# An antibody Fv against an Archangium aromatase/cyclase

Our target was an aromatase/cyclase from Archangium, possibly a single domain of it: METSVKNEIVIKQSPDIVYRCCTQVESWPQVFPTCLEVKQNAVNGNTREVIMEMTVSNAFGTNTIRSHRHYEHERQHIQFKMLTVPPQFAGMHGTWSVEPCEGGSRLVVIHTFEPAQPTAQAREELKRNVYVNTDQVLTHLKAWAERN

We started from this antibody Fv: VH: QVQLQQSDAELVKPGASVKISCKASGYTITFFPMHWAKQKPEQGLEWIGYINPGDGEIKYNEKFKGKATLTADKSSSTAYMQLNSLTSEDSAVYFCKRSLLGHWGQGTTLTVSS VL: DIQMTQSPASLSVSVGETVTITCRASENVFRNLAWYQQKQGKSPQLLVYAARMLDDGVPSRFSGSGSGTQYSLKINSLQSEDFGSYYCQHGDSLPFTFGGGTRLEIK

Co-folded model of the target and the binder:
Amino acid sequence: METSVKNEIVIKQSPDIVYRCCTQVESWPQVFPTCLEVKQNAVNGNTREVIMEMTVSNAFGTNTIRSHRHYEHERQHIQFKMLTVPPQFAGMHGTWSVEPCEGGSRLVVIHTFEPAQPTAQAREELKRNVYVNTDQVLTHLKAWAERN
Amino acid sequence: QVQLQQSDAELVKPGASVKISCKASGYTITFFPMHWAKQKPEQGLEWIGYINPGDGEIKYNEKFKGKATLTADKSSSTAYMQLNSLTSEDSAVYFCKRSLLGHWGQGTTLTVSS
Amino acid sequence: DIQMTQSPASLSVSVGETVTITCRASENVFRNLAWYQQKQGKSPQLLVYAARMLDDGVPSRFSGSGSGTQYSLKINSLQSEDFGSYYCQHGDSLPFTFGGGTRLEIK
């Protein structure tokens, strides 16, 4: 049984610049205090398909996370699936979407996941944690994108 | 559901050490870091650090390095905090808590008195 | 370390009044800010996370707001069970410091 969390934020910046902030992951360690290290490599030379490895350090510890990201640049849309997950998850995938809106851009992030322990209490706590982590990331990204 | 049961209040002499326990039930202890906080009367709350029982990762507030030592025993689902070289400044209520925003234990009162 | 300055330190109010408590961070905490309520002799309980999200079971008379370095907790139409102490805490970076607290007392 899957659970979804939706986060969104309005950014006073063009969609192209916001989308670039979402794909140029080499800059993330200077932007997100929880991101210690990140790299992405194209799959078979196709730059629209990447494996991203990221080391995060936050209130939940230090974890190296691998994900497969599919870039749809024309739609300013990213699909991702986690190849490794922290132990409280059985799996996770999601999307990042950038949409024009009055005053700039709307960035929408959806995480869809399965708890390792499928109880109501585990789902509730994981929803809260995913929301907080994502809101923090989006708030840092907003500050970054609006400086450019 | 989720319970964090802490050990009983302690009355100890200066210079001693104490080990406070936090027994978890209702979840798998390796899924979330266990955080610890200190509360002195009239001085509010201080974050001490966390231990991740899954891989043994530990982080401390620099203020508490050398004072506090965090450990965990996965088989008994119990986290521990040892406080060393006790002084009257260590008299406080100490809480364990599951993750940063999770459940709190009931607190353990430590009194350091000659 | 990020310092959290909470005000007022104490407040004496009557049931039915509206209260606002503030928390000022020495650096941007990017809305990774929580509010806790602590009744005398009890453990703190989460009220608000991510600056404005109410935890499950928290009455709607509570609301959180803010961004950057300035955050607020508002209690509309105060009830008798709301008296106690309130703390903010950020979760942005180590160490995860608390504000100094606000004691809310019956007038």

The site took in a target helical stretch from Q121 to H140, a turn around A59 and F60, and loops carrying P87 and Q117. I'll mark antibody residues HC for heavy chain or LC for light chain, numbered sequentially along each, and leave the target's unmarked. Every statement about binding rests on a computed assessment of a predicted structure, with nothing measured.

## The light chain along the helix

The first round changed LC Y to E at position 49, where the ring lay against R128, Y131 and V132. This was predicted to destabilize the complex severely. The glutamate formed a salt bridge with R128, but it lost Y131, and neighbouring contacts slipped too. Apparently a charge pair could not replace a broad aromatic surface.

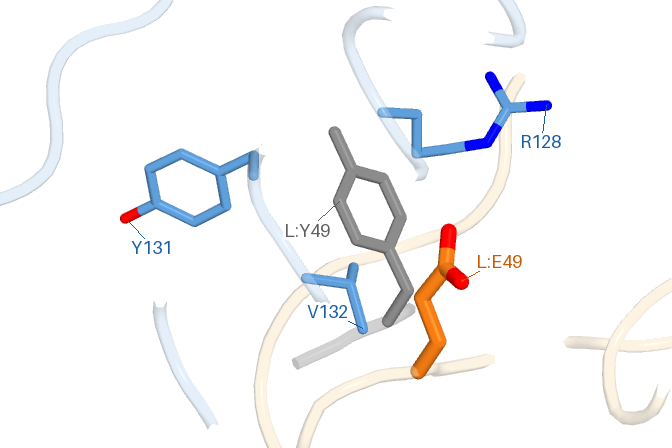
LC Y to E at position 49 beside R128, Y131 and V132, with the old side chain gray, the new one orange and target residues blue. Each close-up shows one of several predicted models, with close polar atoms joined by dashes; the description keeps to bonds found in a majority of the models.

Next came LC R to S at position 31. The arginine had a salt bridge with D135 and a hydrogen bond to T139. The change was expected to reduce affinity. Serine only grazed D135, probably being too short, and although LC R52 took up the salt bridge, that did not make up the loss.

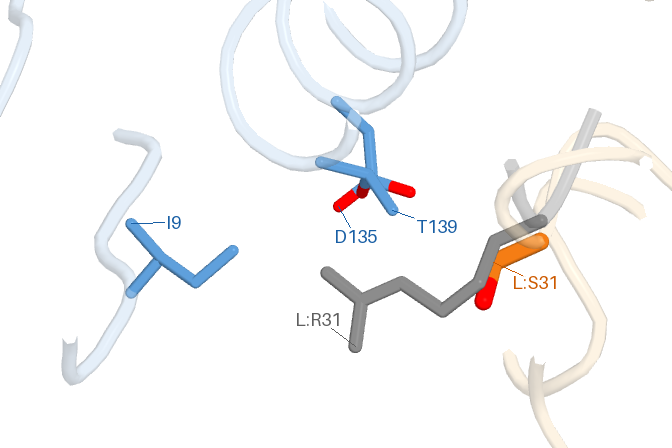
LC R to S at position 31, with I9, D135 and T139.

Round three went from LC R to F at position 31, the same partner of D135 and T139. A sharp drop in affinity was predicted, and the new residue could not be placed reliably. Taken with serine, this suggested that the spot needed charge and hydrogen bonding as well as size.

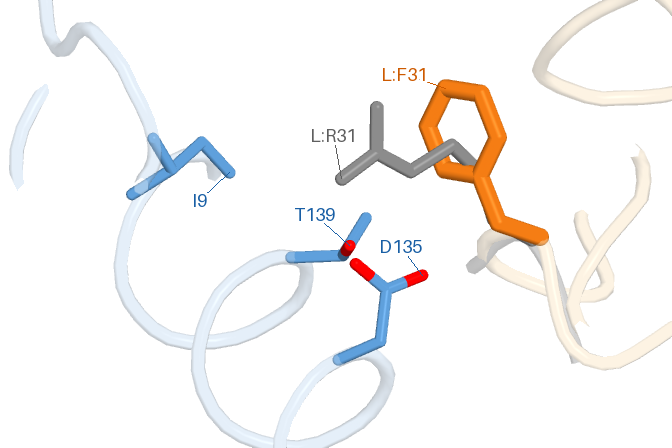
LC R to F at position 31, with I9, D135 and T139.

## Around the turn and the helix

Round four paired HC Y to R at position 50 with LC F to R at position 96. The original rings rested on G61 and A59, respectively. Together the changes were predicted to destabilize the complex. HC R50 hydrogen-bonded to S57, while LC R96 found no lasting partner. This uncharged turn may suit rings better, though the two effects could not be separated.

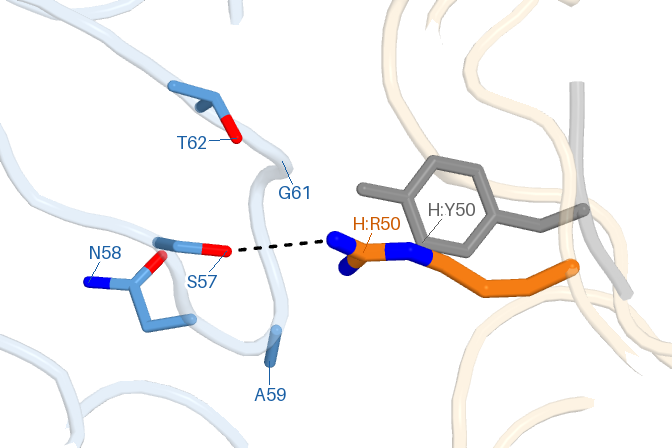
HC Y to R at position 50, with target residues S57, A59 and G61.

We then saw LC Y to D at position 49, again replacing the ring on R128, Y131 and V132. Affinity was expected to fall steeply. The model gave no trustworthy placement, but both acids had now fared badly, presumably because neither could cover that partly hydrophobic patch.

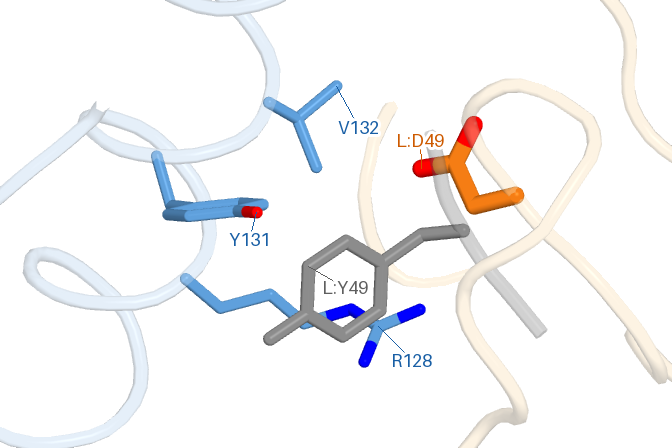
LC Y to D at position 49, with R128, Y131 and V132.

Round six combined HC L to D at position 101 with LC D to H at position 92. The leucine touched V132 and bonded to R128 through its own backbone; the aspartate hydrogen-bonded to Q136 and H140. The pair was predicted to be strongly destabilizing. Neither new residue had a dependable pose. Burying a charge against V132 could be costly, but either change might have been responsible.

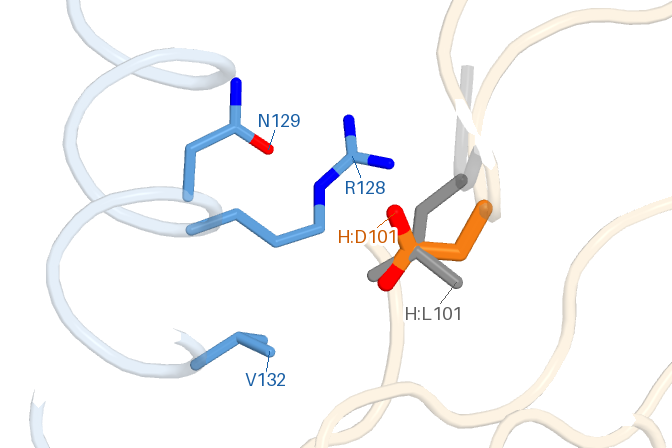
HC L to D at position 101, laid onto the earlier design's pose, with R128, N129 and V132.

In round seven, HC went from L to F at position 100, where leucine touched A59. This was expected to enhance affinity, and it became the best design so far. The ring kept A59 and also reached F60, so the likely benefit was wider nonpolar contact.

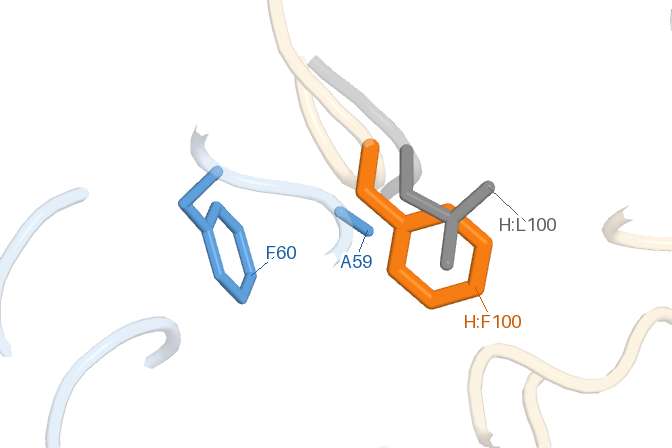
HC L to F at position 100, with A59 and F60.

On that background came LC F to Y at position 96, another residue resting on A59. The prediction was a large loss of affinity. Tyrosine held no consistent contact with the target. Perhaps there was no room or partner for its hydroxyl; like arginine earlier, it brought a polar group to a nonpolar contact.

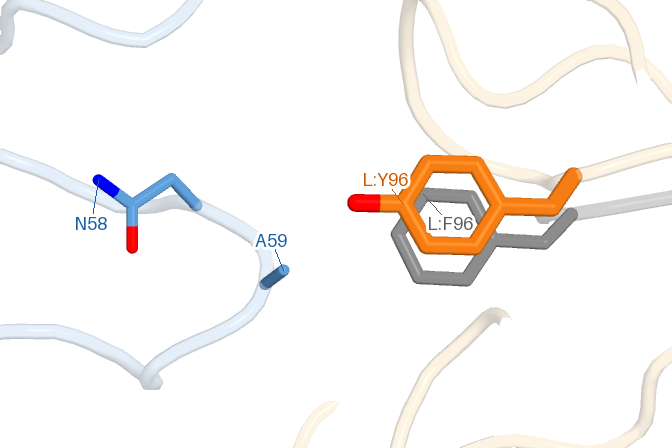
LC F to Y at position 96, with N58 and A59.

## The flanking loops and the helix

Round nine made HC F to T at position 31 and LC A to L at position 50. The phenylalanine lay across P87, Q88, A116 and Q117, and the alanine touched Y131 and V132. The combination was expected to reduce affinity. Threonine offered only a backbone hydrogen bond to Q88. Leucine spread onto D135 and Q136, while LC N32 lost its bond to Q136. Lost aromatic packing, crowding at the helix, or both could explain the result.

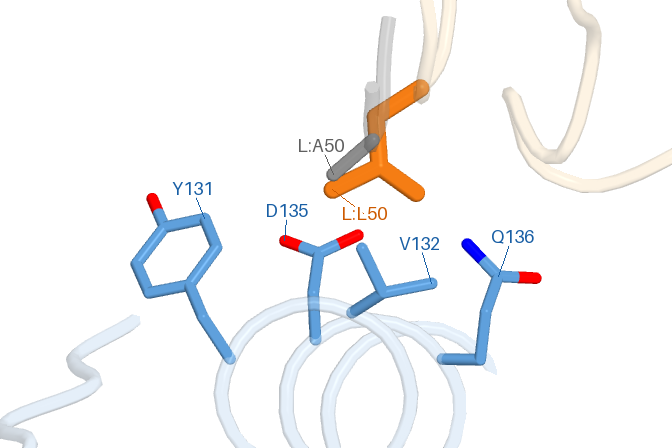
LC A to L at position 50, with Y131, V132, D135 and Q136.

The tenth round changed LC D to E at position 92. In the best design so far, this aspartate hydrogen-bonded only to Q136. The change was predicted to stabilize the complex and was carried forward. Glutamate bonded to both Q136 and H140, probably because one more methylene gave it the reach while preserving the charge.

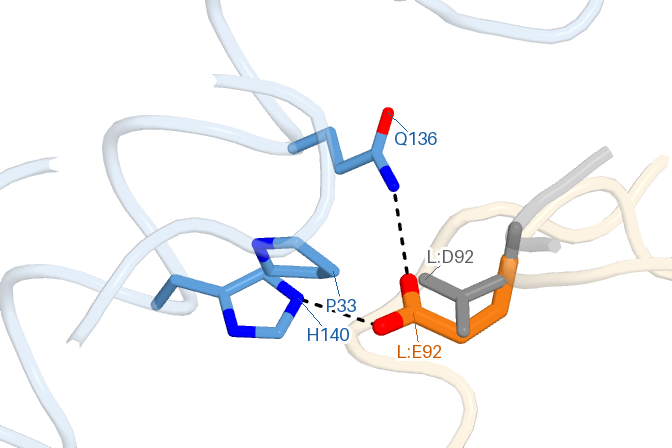
LC D to E at position 92, with target residues P33, Q136 and H140.

## The heavy-chain loops

Round eleven took HC F back to L at position 100, removing the ring from A59 and F60. Predicted affinity was essentially unchanged, and phenylalanine stayed. Leucine touched only A59, and LC E92 gained a backbone bond to Q136. The ring's earlier advantage therefore seemed to depend on the rest of the design.

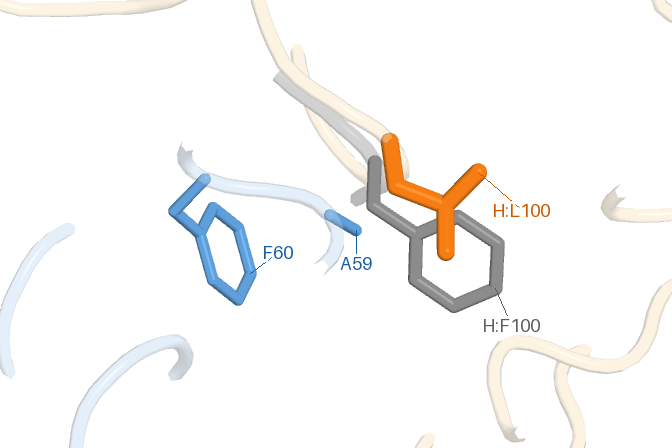
HC F to L at position 100, with A59 and F60.

Then came HC F to Y at position 31, on the patch formed by P87, Q88, A116 and Q117. This was predicted to leave stability about the same and was not kept. Tyrosine covered the same residues, suggesting that the ring did the work and the hydroxyl was simply tolerated.

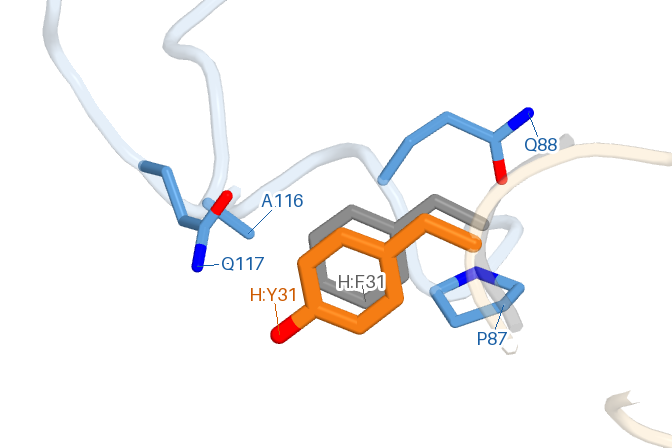
HC F to Y at position 31, with P87, Q88, A116 and Q117.

Round thirteen changed HC G to R at position 102, where glycine only brushed E125. A major reduction in affinity was expected. Despite the nearby acid, arginine found no stable partner, and the adjacent HC L101 came away from F60 and V132. The loop probably needed glycine's small size or backbone freedom.

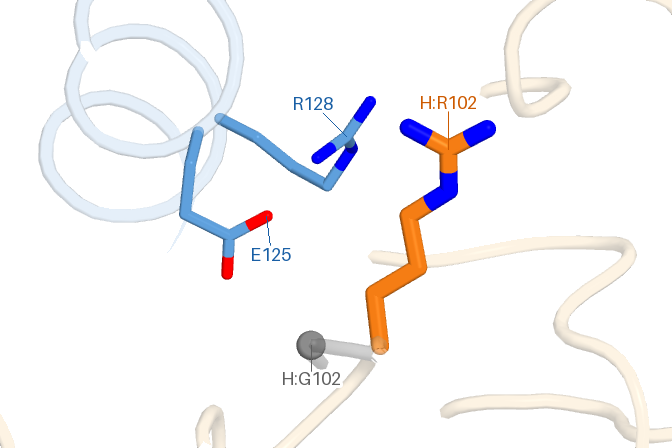
HC G to R at position 102, with E125 and R128.

The following change was HC T to V at position 28, whose threonine hydrogen-bonded to Q117. It was predicted to destabilize the complex. Valine made only faint contact with Q117. Since the two side chains have nearly the same shape, the missing hydroxyl was the likely cause.

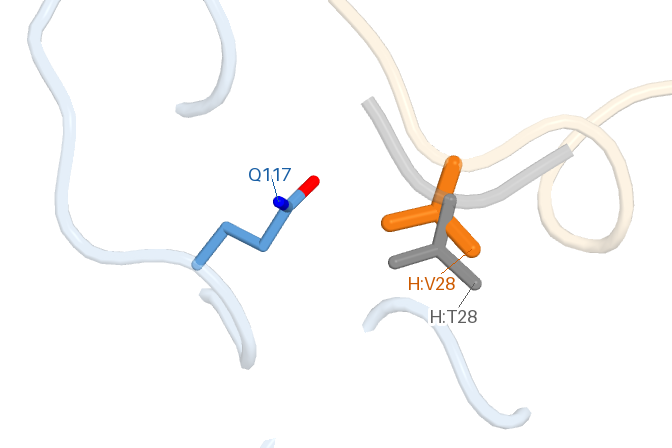
HC T to V at position 28, with Q117.

Round fifteen tried HC S to N at position 99. By this stage the serine sat only loosely against F60, E125 and N129. Asparagine was expected to enhance affinity, giving a new best design so far. It lay against F60 and hydrogen-bonded to E125 and N129. Its longer side chain, with an amide that both donates and accepts hydrogen bonds, plausibly closed a gap.

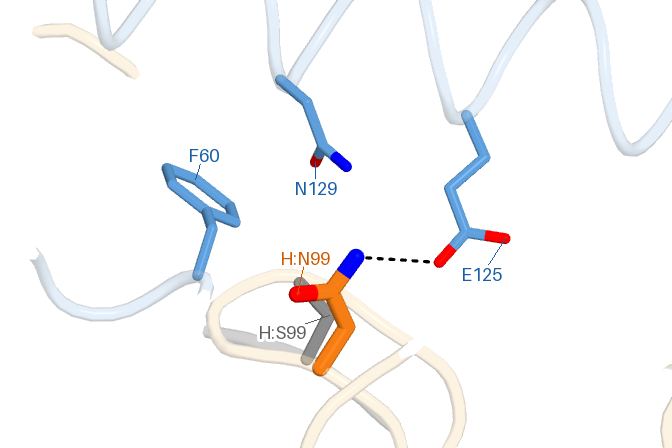
HC S to N at position 99, with F60, E125 and N129.

## The edges of the site

Round sixteen joined HC P to L at position 33 with LC S to V at position 93. The proline touched F60, and the serine had no regular target contact. Predicted stability hardly moved, so neither was kept. HC L33 touched F60 and G61, and LC V93 met the target's P33. The contacts did not explain why this extra packing brought no gain.

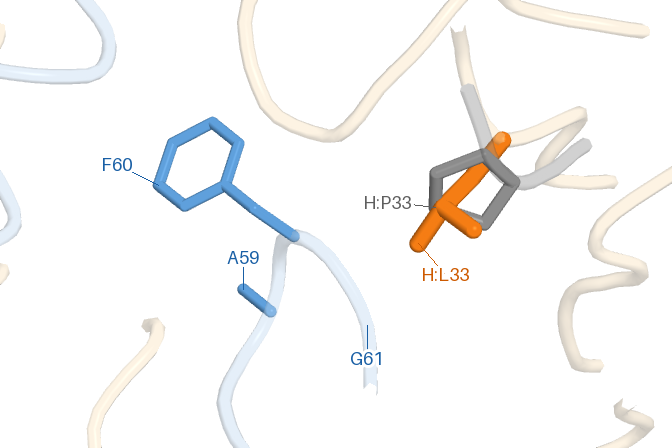
HC P to L at position 33, with A59, F60 and G61.

Round seventeen brought HC G to R at position 54 and LC D to S at position 56. The glycine made no sustained contact, while the aspartate sat near the similarly charged E124. The pair was predicted to stabilize the complex and was kept. Arginine hydrogen-bonded to N63 and the backbone of T62 and leaned on P87, while serine rested against E124. New bonds and relief of repulsion could both have helped, but neither change was tested alone.

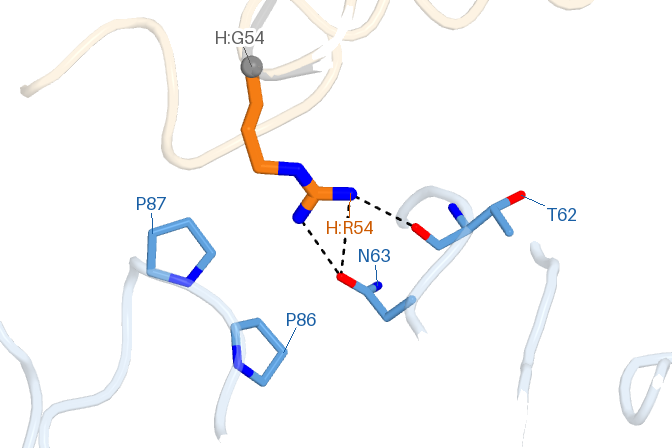
HC G to R at position 54, with T62, N63 and P87.

## What this target wants

That design was the best overall, with a confidently modelled interface and much higher expected affinity than the start. It carried HC R54, N99 and F100, with LC S56 and E92.

Here is its sequence: VH: QVQLQQSDAELVKPGASVKISCKASGYTITFFPMHWAKQKPEQGLEWIGYINPRDGEIKYNEKFKGKATLTADKSSSTAYMQLNSLTSEDSAVYFCKRNFLGHWGQGTTLTVSS VL: DIQMTQSPASLSVSVGETVTITCRASENVFRNLAWYQQKQGKSPQLLVYAARMLDSGVPSRFSGSGSGTQYSLKINSLQSEDFGSYYCQHGESLPFTFGGGTRLEIK

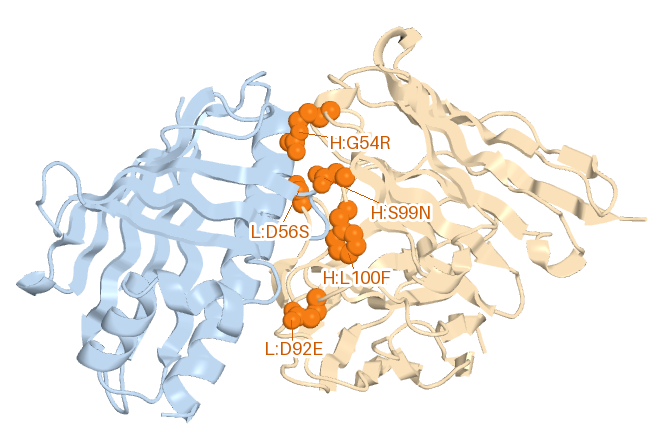
The whole final complex, with the target pale blue, the binder pale orange and side chains that differ from the start as orange spheres.

Along the helix, the predictions favored an aromatic ring at LC 49 over R128, Y131 and V132, arginine at LC 31 for D135 and T139, and glutamate at LC 92 for Q136 and H140. They also favored asparagine at HC 99, reaching E125 and N129, next to the retained salt bridge from HC R98 to E125.

At the A59 and F60 turn, they favored nonpolar side chains: phenylalanine at LC 96, and phenylalanine or, in the later background, leucine at HC 100. The flanking loops suited either phenylalanine or tyrosine at HC 31 and a hydroxyl at HC 28. Arginine at HC 54 and a neutral residue at LC 56 were supported only as a pair.

The predictions argued against acids at LC 49, a polar tip at LC 96, losing the arginine at LC 31, and a bulky replacement for glycine at HC 102. An opposite charge nearby was not enough when a change cost the packing already there.